Side-chain changes in a minibinder designed against an Rrf2 family regulator

The target was an Rrf2 family transcriptional regulator from Actinomycetota, with the sequence: MRLSARSEYGLLALIDMASAQDGRPLVTRDLAESRGIPSAFLEQLLADLRRAGLVRATRGPHGGFALARTAEEITALEIIEALEGPIAPSVCAPDACGREEGCAAASVWGDVSGAVRGALSGFTLARLAEEQTRLDRAPLTCSTRRSE

The starting binder had the sequence: SDREEAERLLELFRQKYETFVDAYENGASDDDLKALGNTVFLYFMQFEDIAINDPELADLYDEMDAAFKEFLAVYREYVRENN

Nothing was tested at the bench, and all structures and effects on binding are model predictions.

The first candidate carried M45N/R76K. In the binder's second helix, M45 had rested against target F41; in its third, R76 had hydrogen-bonded to target Y9 and the R35 backbone and touched G36. The pair was predicted to be strongly beneficial and became the incumbent. The pose shifted, with N45 meeting target Q44 and K76 keeping only the bond to Y9. Binder F41 left target P38 for A40 and Q44, while binder E48 traded target S4 and A5 for a salt bridge with R6. The gain may have come from this reseating, which could not be assigned to either change alone.

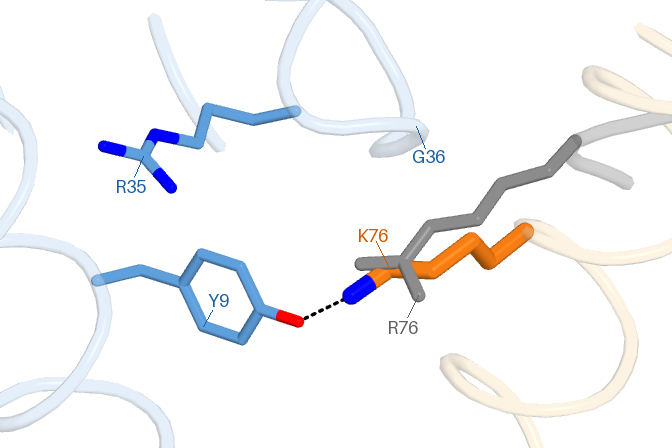
R76K with target Y9, R35 and G36; in the close-ups, the old side chain is gray, the new one orange and target residues blue. In every panel, a dashed line is a polar contact in that particular model; some don't hold up in repeat predictions, and the text doesn't count them.

Next came D65N/K76I, both in the third helix. D65 had lain against target S4 and hydrogen-bonded to the A5 backbone, and K76 had bonded to target Y9. This candidate was expected to hurt binding badly, and the model could not place it reliably. Isoleucine cannot hydrogen-bond through its side chain, and asparagine lacks the charge that suits aspartate to backbone amides at the start of a target helix.

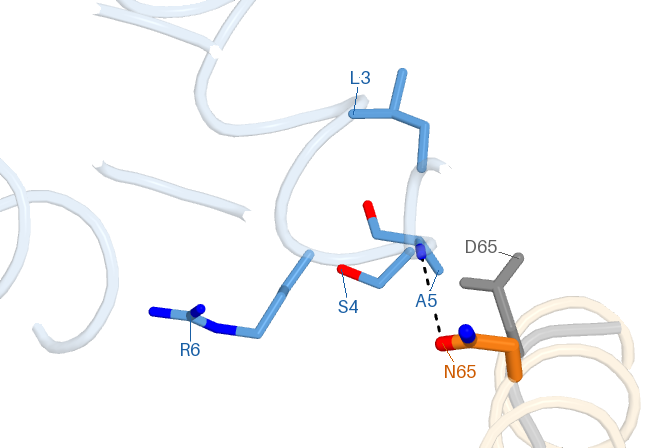
D65N with target L3, S4, A5 and R6.

In N45T/N53R/V79Y, N45 had contacted target Q44, the loop residue N53 had grazed target E84, G85 and P86, and V79 had sat against target G36. The predicted effect was severely deleterious, with no dependable binding mode. Tyrosine may have been too large to lie so near the target's glycine backbone, although the other changes could also have contributed.

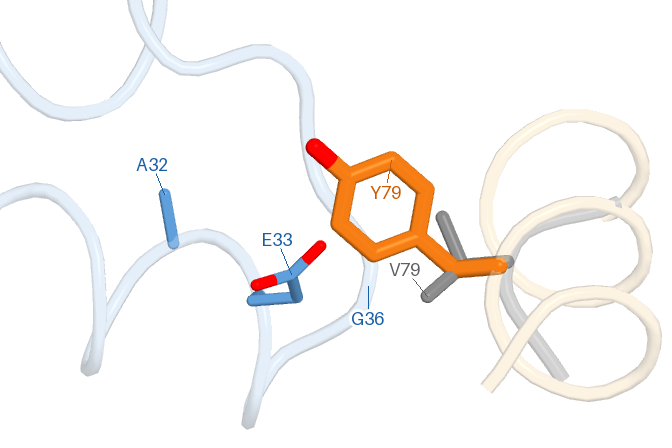
V79Y, laid onto the incumbent's pose, with target A32, E33 and G36.

K34T/N38Y/N53H altered a salt bridge from K34 to target E33, the packing and backbone hydrogen bond between N38 and target A40, and the marginal loop contact of N53. A large loss of binding was predicted, and the complex became uncertain. Removing a charge pair and a compact hydrogen-bonding amide together was a plausible cause.

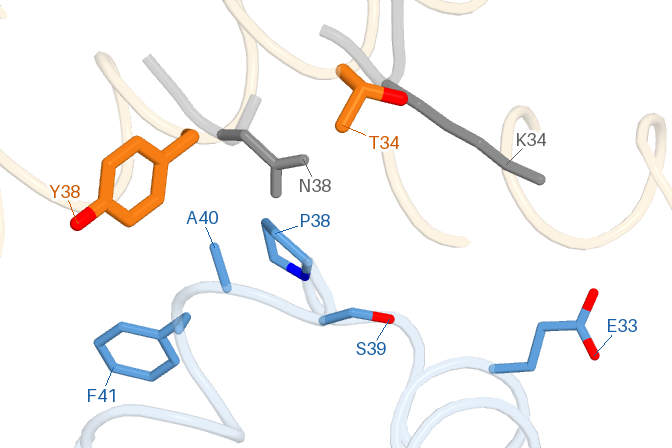
N38Y and K34T with target E33, P38, S39, A40 and F41.

E56A/Y75L combined a loop position lacking any stable target contact with a tyrosine that had covered target G36, I37 and P38. It was expected to hurt considerably and yielded no trustworthy pose. Y75L was the likelier cause, since leucine cannot present a broad, flat ring to this target loop.

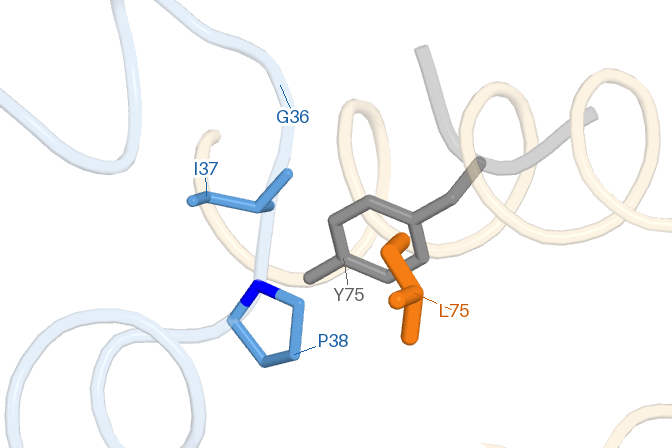
Y75L with target G36, I37 and P38.

The following candidate was N53R/Y61N/K76L. Besides the light contact of N53, Y61 had brushed target S4, R6 and E84, and K76 had bonded to target Y9. The set was predicted to be highly deleterious, leaving the binder's placement unresolved. As with K76I, an aliphatic residue had replaced the partner of the Y9 hydroxyl, though again alongside other changes.

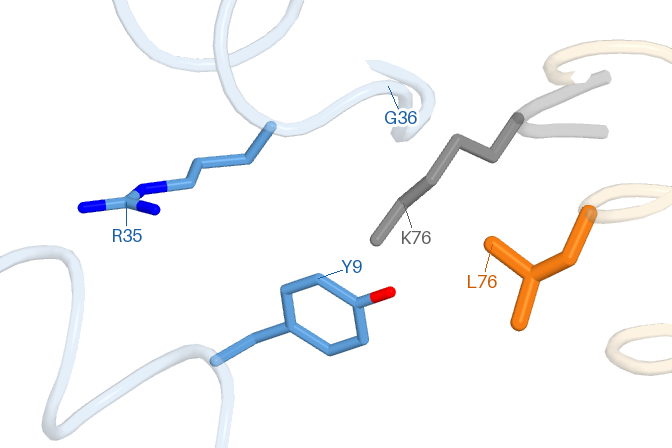
K76L with target Y9, R35 and G36.

E48D/Y61V/F68L changed the salt-bridge partner of target R6, the peripheral Y61, and a phenylalanine that had nestled against target A5 and F41. Binding was expected to suffer greatly. D48 nevertheless kept the salt bridge and L68 kept the same neighbours, while V61 had no lasting contact. Binder F44 gained target R6 and binder K76 gained G36, but binder N38 lost its bond to the A40 backbone. Smaller side chains may have fitted less snugly, but the contacts did not fully explain so large an effect.

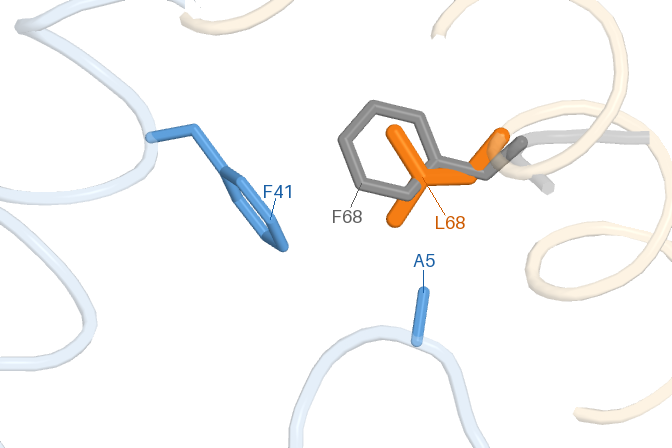
F68L with target A5 and F41.

In F41Y/E48A/V79E, binder F41 had contacted target A40, F41 and Q44, E48 had paired with target R6, and V79 had touched target G36. The model predicted a strongly deleterious effect and gave no reliable complex. Alanine could not form the salt bridge, and glutamate at 79 may have been unwelcome near target E33.

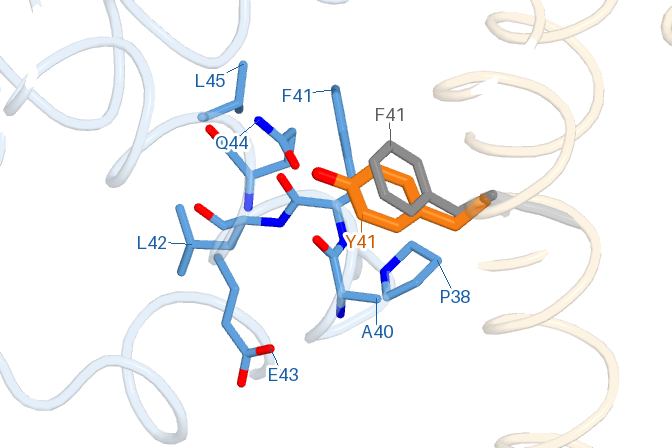
F41Y, laid onto the incumbent's pose, with target P38, A40, F41, L42, E43, Q44 and L45.

N53K/K69R paired the loop asparagine with a third-helix lysine that had hydrogen-bonded to the target L3 backbone and leaned on S4 and A5. It was predicted to be deleterious, though less so than the preceding candidates. K53 reached target G85. R69 added a bond to the target S4 backbone and a salt bridge with E8, but approached the like-charged R2. Meanwhile binder N38 lost both its packing and its bond with target A40, which may have outweighed the additions.

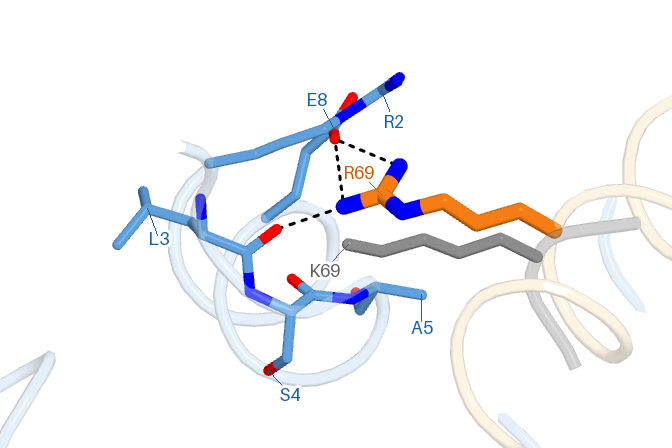
K69R with target R2, L3, S4, A5 and E8.

F68M/F71K replaced two third-helix rings, which had met target A5 and F41 (from position 68) and target P38 (from 71). These changes were expected to hurt severely, and no convincing pose emerged. A flexible methionine and a charged lysine were probably poor substitutes against this nonpolar surface.

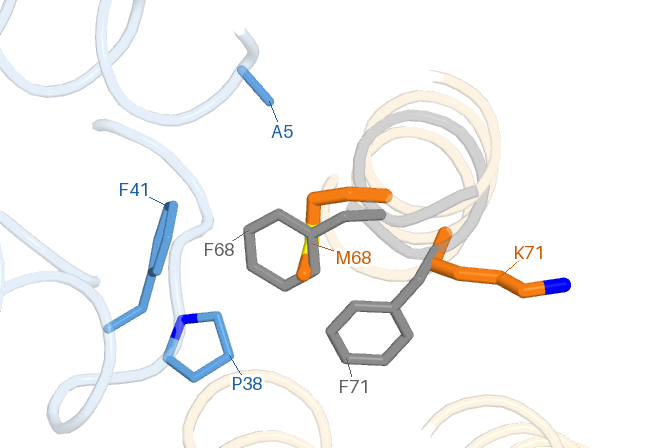
F68M and F71K with target A5, P38 and F41.

With E48R/D65N, the residues concerned had held target R6 by a salt bridge and target S4 and A5 by packing and a backbone bond. The prediction was again strongly deleterious, with the docking left in doubt. The binder had lost two negative charges facing the start of the target's first helix, and R48 might have repelled target R6.

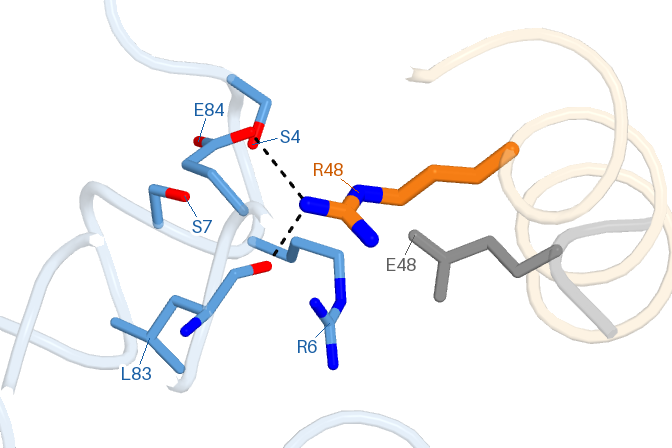
E48R with target S4, R6, S7, L83 and E84.

F71T/Y75R altered the rings that together had covered target G36, I37 and P38. It was expected to hurt markedly, and the model settled on no firm arrangement. Proline stacks well against aromatic rings, an interaction that neither threonine nor arginine was likely to reproduce.

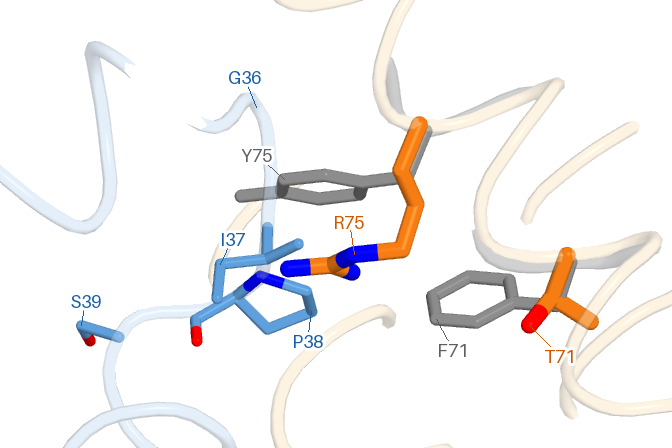
Y75R and F71T, laid onto the incumbent's pose, with target G36, I37, P38 and S39.

N45Q/F68L/L72Y involved the contact of N45 with target Q44, that of F68 with target A5 and F41, and a leucine tucked among target Y9, I37 and F41. A heavily deleterious effect was predicted, without a credible pose. Because an earlier candidate with F68L had still docked, crowding by Y72 was a reasonable suspect, although N45Q was not excluded.

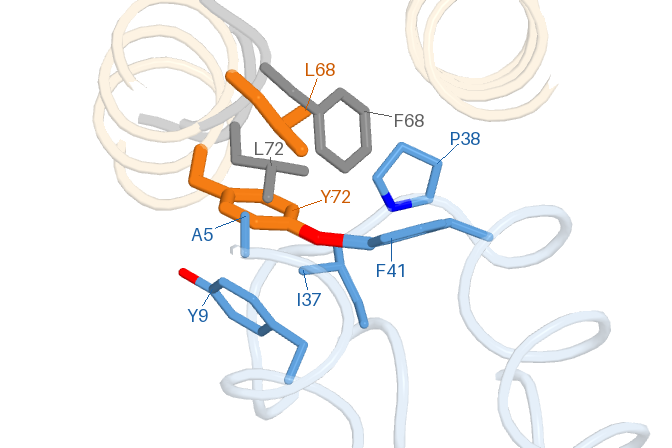
L72Y and F68L with target A5, Y9, I37, P38 and F41.

The next candidate was F41Y/K69R/E81D. Binder F41 had faced target A40, F41 and Q44, K69 had engaged target L3, S4 and A5, and E81 had made no consistent contact. It was predicted to be beneficial and became the incumbent. Y41 kept the same partners, and D81 stayed clear of the target. R69 again bonded to the target L3 and S4 backbones and paired with E8, near R2, this time with no loss at binder N38. Arginine's extra hydrogen-bond donors plausibly helped, though its effect was not isolated. The earlier setbacks involving F41Y and K69R may therefore have reflected their accompanying changes.

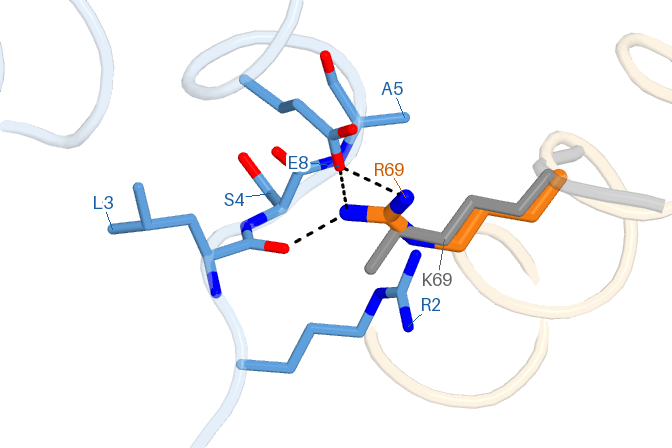
K69R with target R2, L3, S4, A5 and E8.

E48R/F71W/Y75W revisited the partner of target R6 and the rings over target G36, I37 and P38. The combination was expected to hurt greatly and could not be docked with confidence. Tryptophan may have been too bulky, but the charge reversal at 48 prevented a separate judgement.

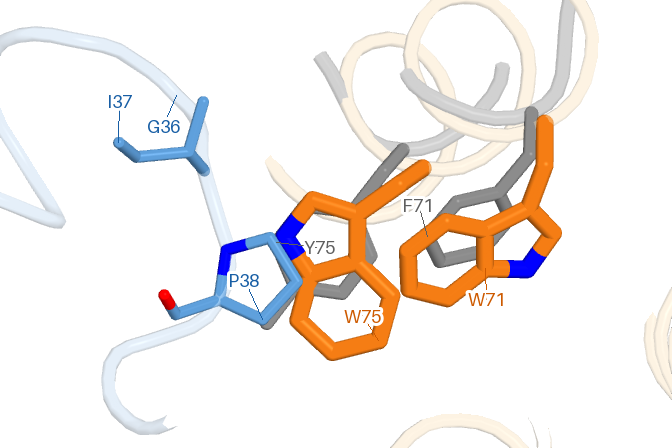
Y75W and F71W with target G36, I37 and P38.

In F71M/L72I, the original residues had contacted target P38 and target Y9, I37 and F41, respectively. Although both replacements were hydrophobic, they were predicted to be strongly deleterious, and the pose was ill defined. This suggested that shape mattered: methionine has no ring, and isoleucine branches closer to the backbone than leucine.

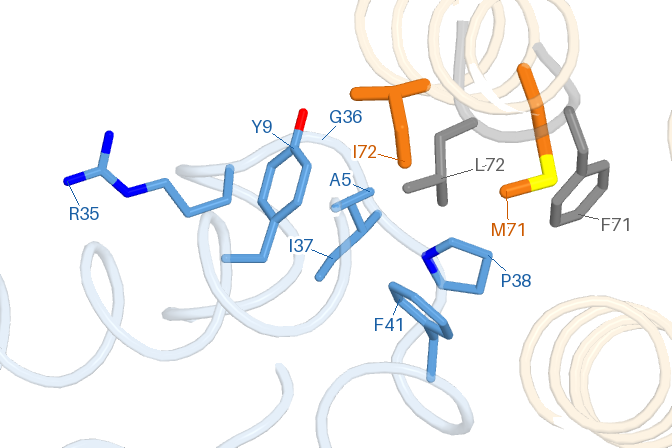
L72I and F71M with target A5, Y9, R35, G36, I37, P38 and F41.

T39E/I52R changed two second-helix residues, of which T39 had no persistent target contact and I52 had lain against target R6. The pair was expected to help and was carried forward as the incumbent. E39 remained out of contact, R52 lay against target R6 despite their like charges, and binder E48 lost its salt bridge to R6. These contacts did not explain the gain.

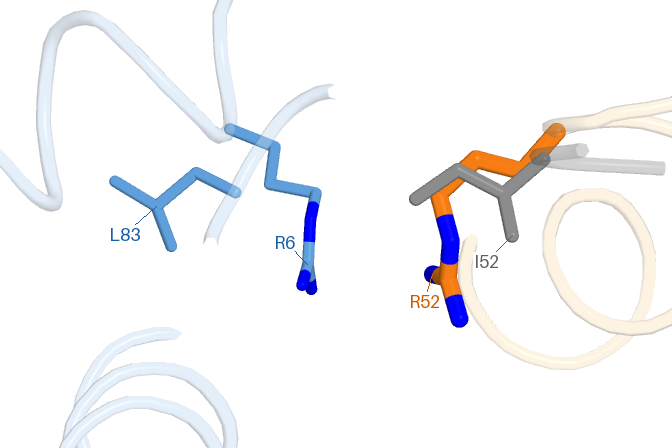
I52R with target R6 and L83.

G37Y/E48W enlarged two second-helix residues that had only skimmed target P38 and R6, respectively. A large deleterious effect was predicted. W48 met target R6, L83 and E84, and binder F44 gained target R6 and F41, but Y37 found no stable partner. Binder R52 came near the like-charged target R51, and binder N38 lost its hydrogen bonds to target S39 and A40. The added bulk may have displaced the helix from these polar contacts.

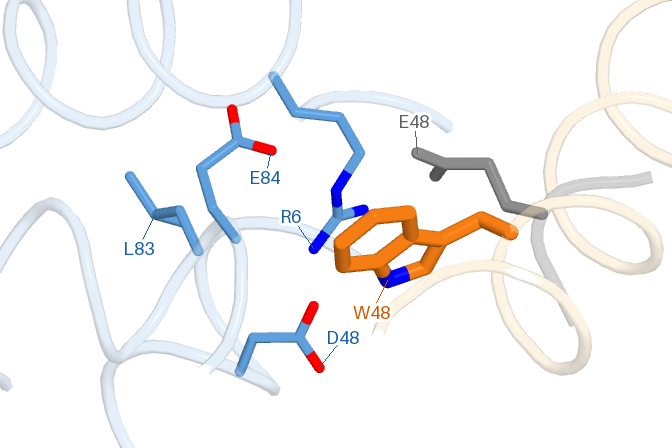
E48W with target R6, D48, L83 and E84.

The best design overall thus carried T39E/F41Y/M45N/I52R/K69R/R76K/E81D. It had a confidently modelled interface and was predicted to bind far better than the starting binder. Its sequence was: SDREEAERLLELFRQKYETFVDAYENGASDDDLKALGNEVYLYFNQFEDIARNDPELADLYDEMDAAFREFLAVYKEYVRDNN

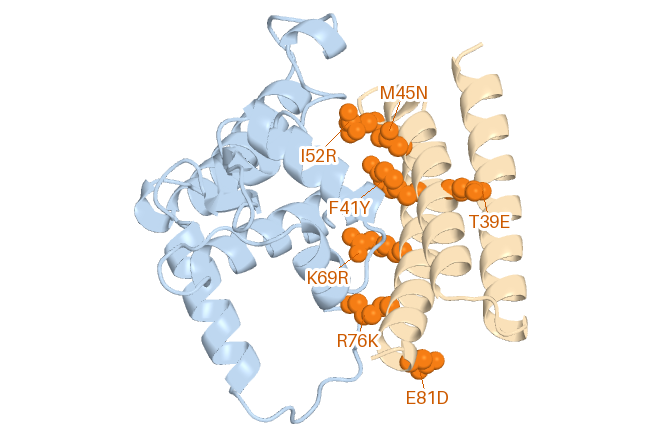
The final complex, with the target in pale blue, the binder in pale orange and side chains that differ from the start as orange spheres.

The predictions favored a closely fitted nonpolar face on the binder's third helix: F68 against target A5 and F41, L72 among target Y9, I37 and F41, the rings of F71 and Y75 over the target's G36 to P38 loop, and a small V79 beside G36. Binder position 41 suited an aromatic ring against target A40, F41 and Q44. Around these, the model preferred polar anchors, with binder D65 and R69 at the target's N-terminal backbone, R69 also pairing with target E8, and a compact N38 bonding to target S39 and A40. Binder N45, K76 and R52 came with predicted gains, but their individual roles remained uncertain.

Since changes always came in groups, the cautions are inferences. The predictions disfavored resizing or charging the nonpolar face, neutralizing D65, placing aliphatic residues at 76, and disturbing the bonds of N38. Every candidate that replaced binder E48 or N53 also fared worse, although the E48 salt bridge itself proved dispensable in the model. Additional contacts were not favored when they came at the expense of the N38 anchor.